The target is a bacterial HAD-IA family hydrolase.

Target sequence: MAVQGIIFGLDGVMVSMREPLGKLSPDDILPGVMALLARLKSRRVKLAVASSGKDMQFVLKRIGLEHFFDAVVDGSGIREGEPDPEVYLEAANKLGLLPEGCLVVEAGDAGVEAAVAGGMKVLAVGSAWENPKADYRSRALRSVDLDLILK

Starting binder, an 80-residue minibinder: MEDDDEEFELYLHINADDGTVKVYYRDEDPSAPFDLEEKALLKMFKAFEEAEDDEDDPLTEEELAFYLALRRAYYRALSQ

Computed backbone of the complex, before any changes:
Amino acid sequence: MAVQGIIFGLDGVMVSMREPLGKLSPDDILPGVMALLARLKSRRVKLAVASSGKDMQFVLKRIGLEHFFDAVVDGSGIREGEPDPEVYLEAANKLGLLPEGCLVVEAGDAGVEAAVAGGMKVLAVGSAWENPKADYRSRALRSVDLDLILK
Amino acid sequence: MEDDDEEFELYLHINADDGTVKVYYRDEDPSAPFDLEEKALLKMFKAFEEAEDDEDDPLTEEELAFYLALRRAYYRALSQ
Repeated sequence: MAVQGIIFGLDGVMVSMREPLGKLSPDDILPGVMALLARLKSRRVKLAVASSGKDMQFVLKRIGLEHFFDAVVDGSGIREGEPDPEVYLEAANKLGLLPEGCLVVEAGDAGVEAAVAGGMKVLAVGSAWENPKADYRSRALRSVDLDLILK
Repeated sequence: MEDDDEEFELYLHINADDGTVKVYYRDEDPSAPFDLEEKALLKMFKAFEEAEDDEDDPLTEEELAFYLALRRAYYRALSQ
């Protein structure tokens, strides 16, 4: 099944989290993220952000993307955090997509495991980029082959 | 078929009070725009400018057309 939606993790994927959260700004968006988001919008791909953390909405507001995504899933409605697949399954549901139509982008091994357990394709980046369970692996988002990962 | 900057006929509305930018797609249902703060949009422009120089992962014609249309719409919104 072709990928119709991408579900991004937050920390290490979208943003370099730093304290205090109130000082976060669009400058803390990780390299390659804004270009990737624009490229995906040009292709009409549905976009979600999912994390079992509780500061998701505040962080998105601080980096200027509060209302950018088609779906946002945080820990307030989730019983189990990663590596449990619940957070990514809920994101797929909010996008109106089957797990097989989704790709998860994750920088943590627990998040990669959660996506695999949920039956989704995974692009592992950052700290998880060498994770052998991921379908695709890249050290950085700016070098990702969209034609490859979206097929 | 990759068209010029007319492939994407984007419209932008900049909310001066909170700095949000609403982007509407050509022939798109008006109920499905996307939003971002102007500062995040400027980061997106900078990222595209840098990508134009990156021979390892160049923008596709579709992606470049989207960027140029978005940039044109932004300047159009600023002039109003």

All structures and binding outcomes described here were estimated by computation, and none has been measured.

## Variant 1: D35S and F66V

With D35S and F66V together, the binder was inferior by the score to its parent, the starting design. Strand residue D35 had rested against target H67, and helix residue F66 against target K41 and S42. The variant could not be placed reliably on the target, so its contacts were unknown. Valine offers much less surface than phenylalanine, but either substitution could have been responsible, and neither was kept.

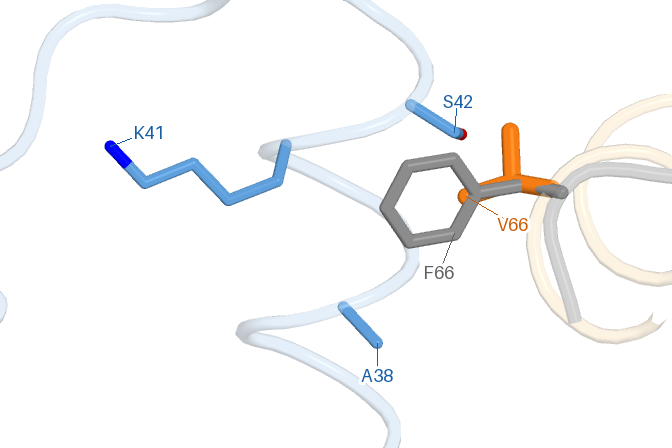
F66V beside target A38, K41 and S42, with the variant overlaid on the parent's pose, the old side chain gray, the new one orange and target residues blue. Only one of the repeated predictions is pictured each time, with dashes for its possible hydrogen bonds; the text counts only contacts that most of the models share.

## Variant 2: E37L

E37L lowered predicted affinity sharply and was discarded. In the parent, strand residue E37 lay against target G64 and shared a backbone-to-backbone hydrogen bond with it. Leucine has the same backbone groups, yet no dependable binding pose emerged. The side chain therefore seemed to matter too, perhaps because this strand position suits a flexible, polar residue.

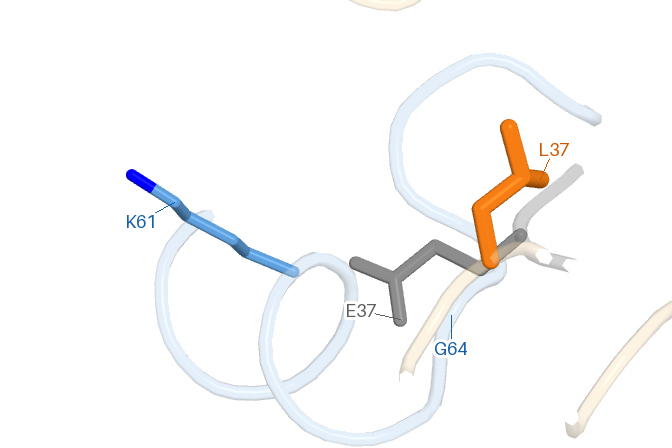
E37L near target K61 and G64.

## Variant 3: E63F

The E63F variant was about level with the parent by the score. Helix residue E63 had packed against target R39 and formed salt bridges with R39 and R43. Phenylalanine gave up both bridges but lay against target A38 and R39, so packing by its broad ring may have offset the lost charge pairing. The parent kept its glutamate.

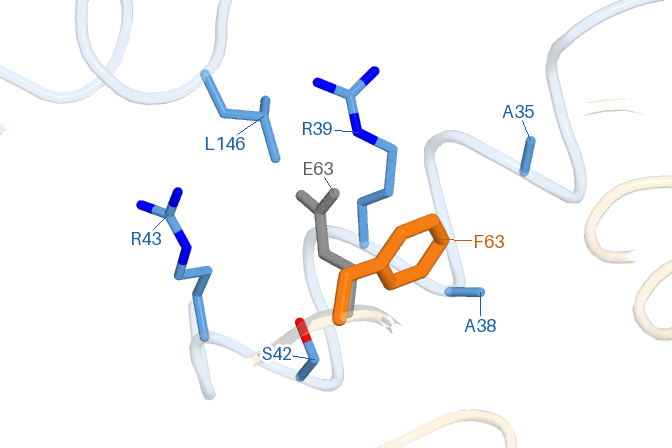
E63F with target A38, R39, S42 and R43 among the surrounding residues.

## Variant 4: D57V

D57V was expected to be a stronger binder and became the parent. Loop residue D57 had formed a salt bridge with target R39, whereas valine only grazed target R142. Meanwhile, binder F48 and L59 both gained packing against R39. Arginine has a hydrocarbon stem as well as a charged tip, and covering it may have been worth more than a salt bridge from a loop.

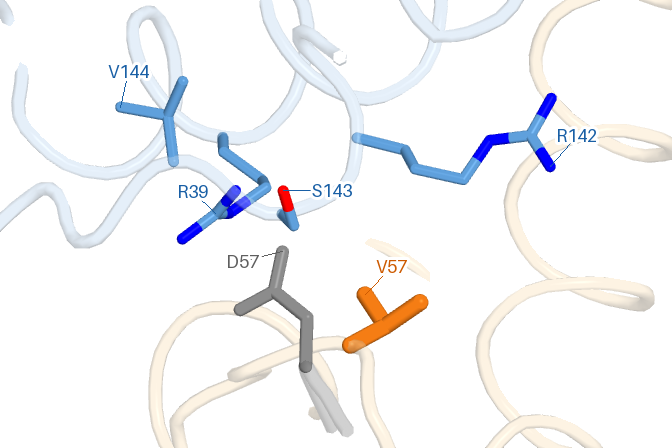
D57V near target R39, R142, S143 and V144.

## Variant 5: F66M

Predicted affinity was far lower with F66M, which was rejected. The parent's F66 ring lay across target A38, K41 and S42, and with methionine the model found no convincing complex. Both side chains are hydrophobic, so this single substitution suggested that the patch needed the shape or rigidity of the ring as well.

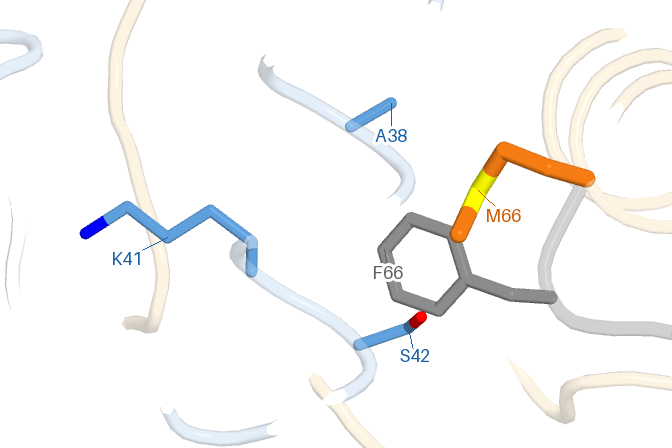
F66M beside target A38, K41 and S42.

## Variant 6: E63M and F66E

The combination of E63M and F66E was far inferior by the score and was dropped. It removed the charge that paired E63 with target R39 and R43, and put a carboxylate where F66 had covered target A38, K41 and S42. The binder's placement became uncertain. Variant 5 made the missing ring a plausible cause, although the two effects could not be separated.

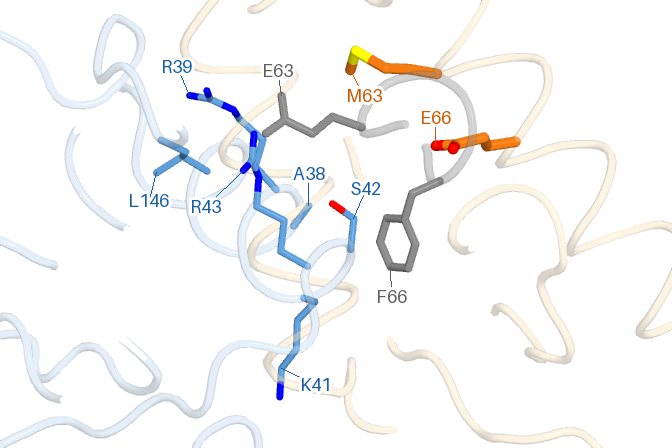
E63M and F66E overlaid on the parent's pose, near target A38, R39, K41, S42 and R43.

## Variant 7: P58Y and E63W

Pairing P58Y with E63W gave a lower predicted affinity, and the parent stayed. Loop residue P58 had brushed target R39, S143 and V144, while tyrosine found no consistent partner. W63 packed against target A35 and R39 without the former salt bridges, and neighboring binder E62 took up contacts with S42 and R43, including a bridge to the latter.

Elsewhere, binder L36, K39 and F48 lost their packing on target L65, P26 and R39, respectively. Such scattered changes suggested that the binder had shifted to accommodate the added bulk.

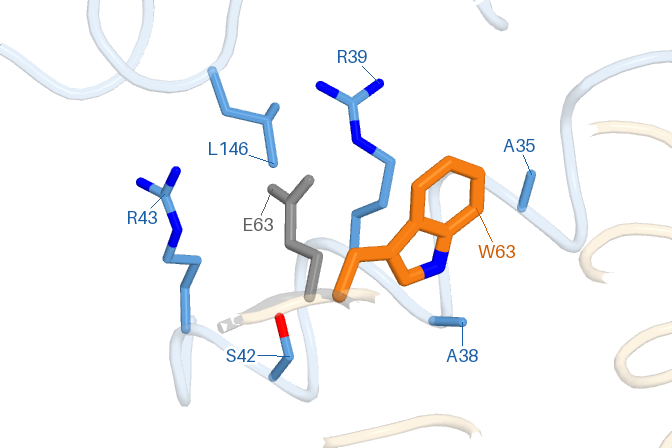
E63W with target A35, A38, R39, S42 and R43 nearby.

## Variant 8: L10I

L10I left predicted affinity essentially unchanged and was not carried forward. Neither side chain at this strand position touched the target consistently. Binder A40 gained packing on target P26, while binder Y25 lost its hydrogen bond to the backbone of target K41 and binder F48 left target R39. These indirect changes apparently balanced out or mattered little.

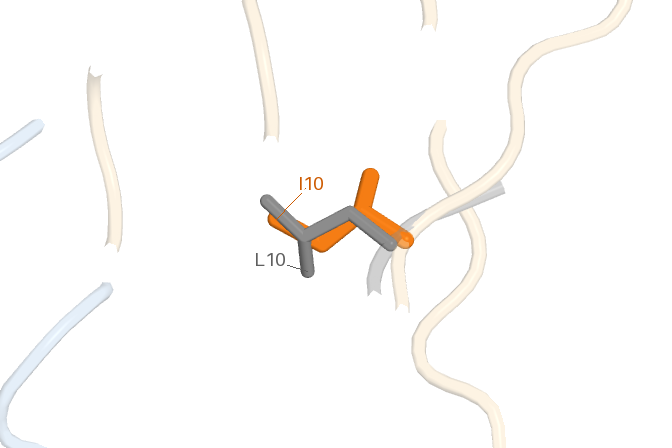
L10I, with no target residue close enough to be drawn.

## Variant 9: P58V

The P58V variant was superior by the score and replaced the parent. Valine made only glancing contact with target R39, and no longer brushed S143 and V144 as proline had. The gains lay elsewhere, with binder V57 packing on target S143 and binder A47 on target M34. Proline restricts the backbone, so a compact replacement may have let the loop settle differently.

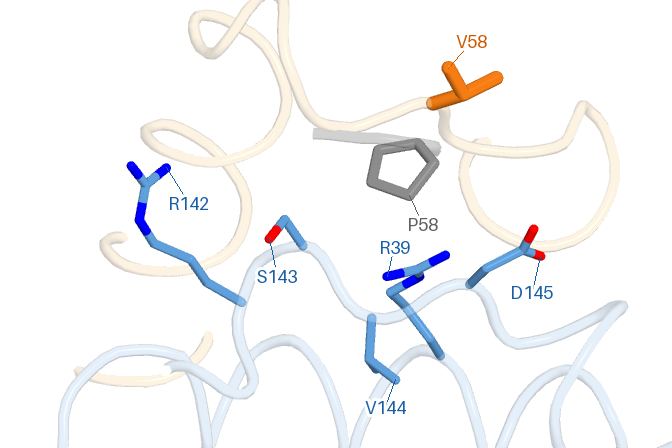
P58V near target R39 and the stretch from R142 to D145.

## Variant 10: F34Y

F34Y was expected to be a much weaker binder and was set aside. The tyrosine packed against target K41 and F68 just as phenylalanine had from this strand position, and the only contact lost was between binder A47 and target M34. The contacts did little to explain so large a drop. Possibly the added hydroxyl had too little room or lacked a polar partner.

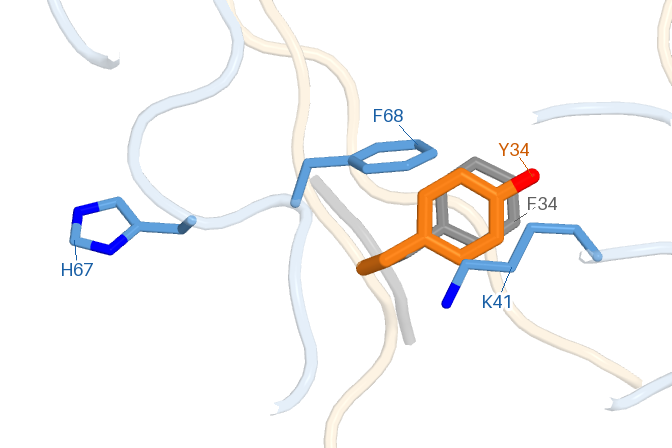
F34Y beside target K41, H67 and F68.

## Variant 11: A47S and F48V

Together, A47S and F48V raised predicted affinity, and both passed into the next parent. On the binder's first helix, S47 preserved alanine's packing against target M34 and A35 and added a hydrogen bond to the A35 backbone. F48 had touched target A38, whereas V48 touched A35, and binder K43 lost contact with target P26.

Small side chains plausibly suit the close approach to the target helix here, with serine supplying a polar anchor. Neither substitution was tested alone, so the credit belonged to the pair.

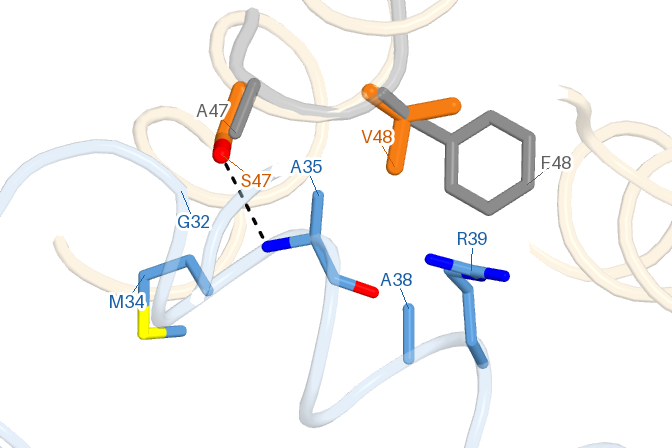
A47S and F48V facing target M34, A35, A38 and R39.

## Variant 12: S47R and F66H

S47R with F66H was far inferior by the score, and neither was retained. Arginine replaced the small serine that was hydrogen-bonded to target A35, while histidine put a smaller, more polar ring over target A38, K41 and S42. No trustworthy pose remained. Crowding at position 47 and poorer nonpolar packing at position 66 were both possible explanations.

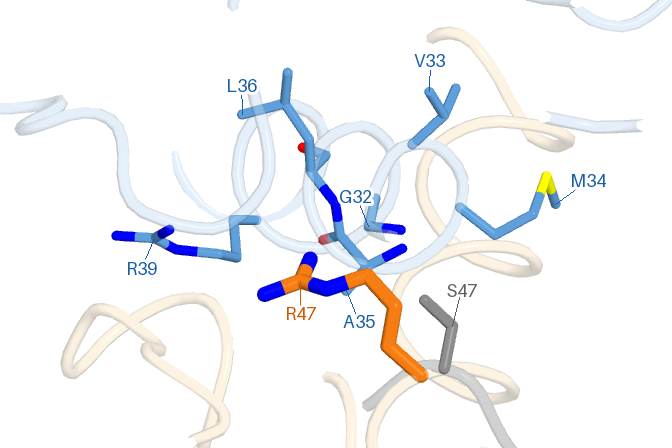
S47R overlaid on the parent's pose, near target G32, M34, A35 and R39.

## Variant 13: L36I and E63G

Predicted affinity fell steeply with L36I and E63G, so the parent was unchanged. I36 kept leucine's strand contacts with target L65 and F68, but G63 lost the salt bridges to target R39 and R43 and only skimmed R39 and S42. Binder D35 also lost its backbone hydrogen bond with target F68, and binder S47 lost its packing on M34 and its bond to A35.

New contacts from binder Y25 to target K41, and from V57 and V58 to target R142, did not compensate. Glycine removes the side chain and tends to loosen a helix, but isoleucine's branching might also have disturbed the strand.

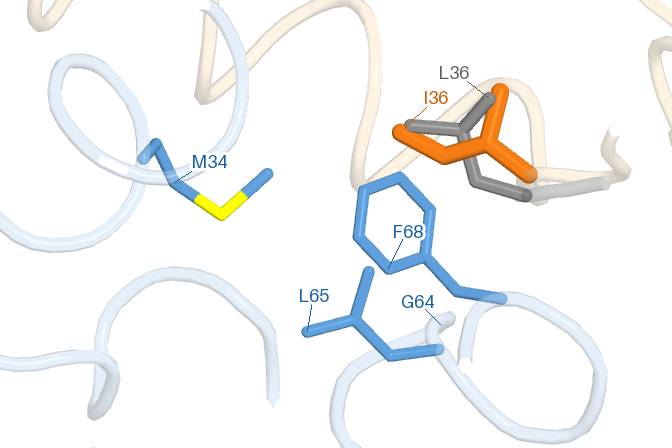
L36I among target M34, G64, L65 and F68.

## Variant 14: D35S and E62R

The variant carrying D35S and E62R was expected to be a stronger binder and became the parent. S35 retained aspartate's packing on target H67 and its backbone hydrogen bond with F68. Helix residue E62 had hardly reached target S42, whereas R62 hydrogen-bonded to its backbone, despite coming close to the like charge of target R44.

Binder D29 gained a salt bridge with R44, which may have eased that repulsion, and binder K39 gained packing on target P26 and a bridge to D27. The benefit could not be assigned to either substitution alone. Still, serine was tolerated here, which pointed toward F66V as the likelier problem in variant 1.

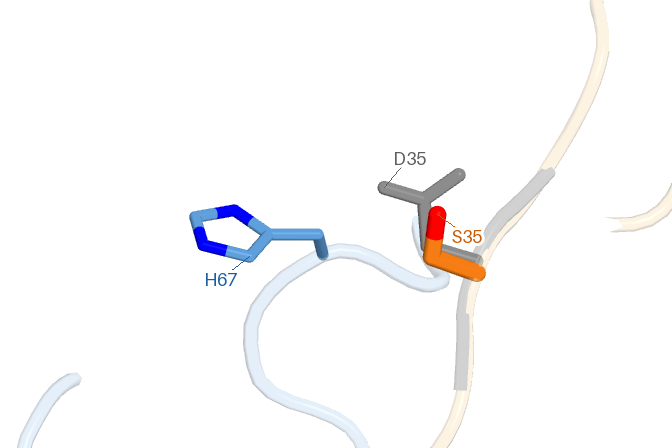
D35S beside target H67.

## Variant 15: F34W and L59V

F34W combined with L59V had a far lower predicted affinity and was rejected. F34 had packed on target K41 and F68, and loop residue L59 on target R39. The variant's position on the target could not be resolved with confidence. As with tyrosine, a larger ring may have fitted poorly at position 34, though shortening L59 could also have contributed.

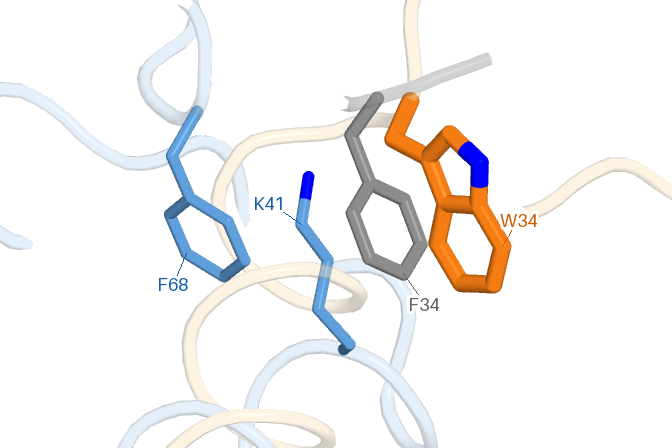
F34W overlaid on the parent's pose, beside target K41 and F68.

## Variant 16: K39M and E63I

By the score, K39M with E63I was greatly inferior, and the parent remained. Binder K39, on the first helix, had packed on target P26 and paired with D27, while E63 had paired with target R39 and R43. Both replacements were uncharged, removing salt bridges at separate parts of the interface. That may explain why no reliable complex was predicted, without showing which loss mattered more.

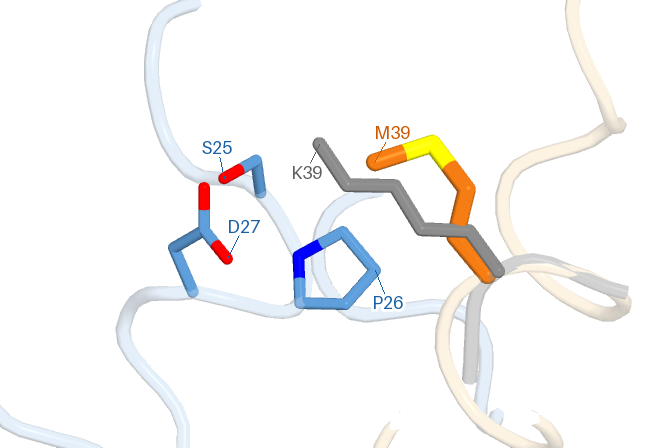
K39M near target S25, P26 and D27.

## Variant 17: E50L and E63R

E50L and E63R produced what was expected to be a far weaker binder, and both were discarded. Helix residue E50 had made only marginal contact with target R142, whereas E63 was paired with target R39 and R43. The modelled pose was too uncertain to interpret. Placing a positive charge opposite those arginines was the more obvious liability, although it was not isolated.

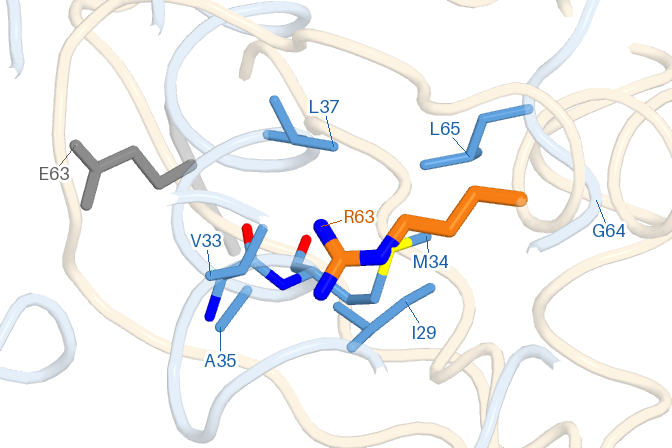
E63R overlaid on the parent's pose, with target M34, A35, L37, G64 and L65 among the residues drawn.

## Variant 18: E63A

E63A alone lowered predicted affinity greatly and was not kept. Alanine still touched target R39 but could form no salt bridge with it or with R43. Binder K39 lost target P26 and D27, and binder A40 also lost P26, while binder Y25 gained contacts with target K41 and R44.

Phenylalanine had been tolerated here in an earlier parent. Position 63 therefore seemed to need either charge pairing or broad, well-fitting packing, and alanine supplied neither.

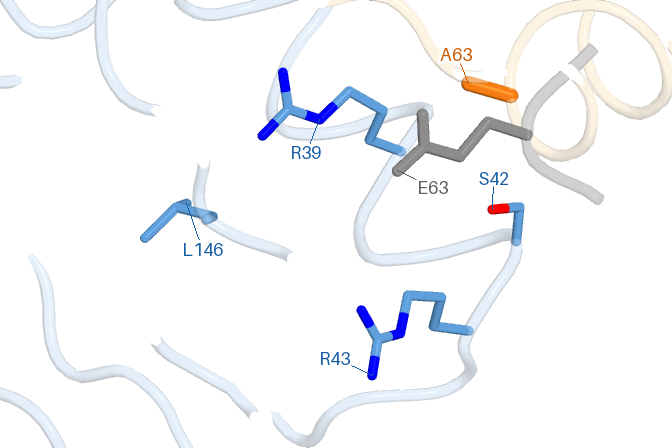
E63A near target R39, S42, R43 and L146.

## The resulting design

The best design was variant 14, which carried D35S, A47S, F48V, D57V, P58V and E62R. Its predicted affinity was far higher than that of the starting binder, and its interface was modelled with confidence.

Final sequence: MEDDDEEFELYLHINADDGTVKVYYRDEDPSAPFSLEEKALLKMFKSVEEAEDDEDVVLTERELAFYLALRRAYYRALSQ

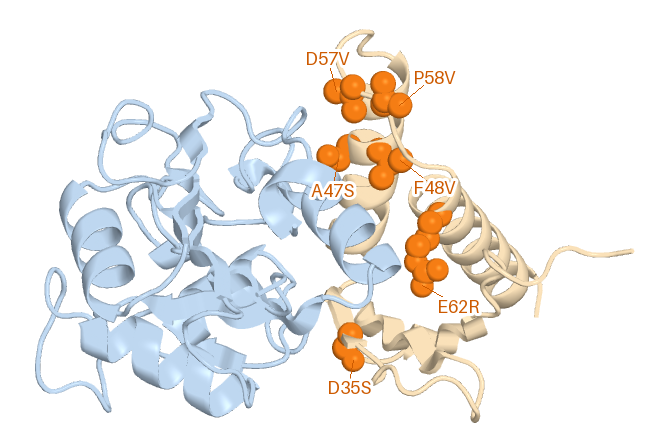
The whole final complex, with the target pale blue, the binder pale orange and side chains that differ from the start shown as orange spheres.

## What the predictions favored

The predictions favored a binder strand lying along target G64 to F68, with backbone hydrogen bonds from S35 and E37 and nonpolar packing from F34 and L36. Binder M44, never varied, linked this patch to the target helix by touching M34, A38 and F68. Along that helix, the preferred side chains were the small pair S47 and V48 near target A35, and phenylalanine at binder position 66 over target A38, K41 and S42.

Around these contacts, the best design matched the target's charges, with binder E63 against R39 and R43, K39 against D27, D29 against R44 and D54 against R142. Binder R62 reached the backbone of target S42. In the binder's loop, valines at positions 57 and 58 were favored, even at the cost of a salt bridge, with L59 covering target R39.

The predictions argued against enlarging F34, putting leucine at position 37, or reducing E63 to a very small residue. Every variant that replaced F66 also fared worse, as did those with a long side chain at position 47 or a positive charge at position 63, though these last two were seen only alongside other substitutions.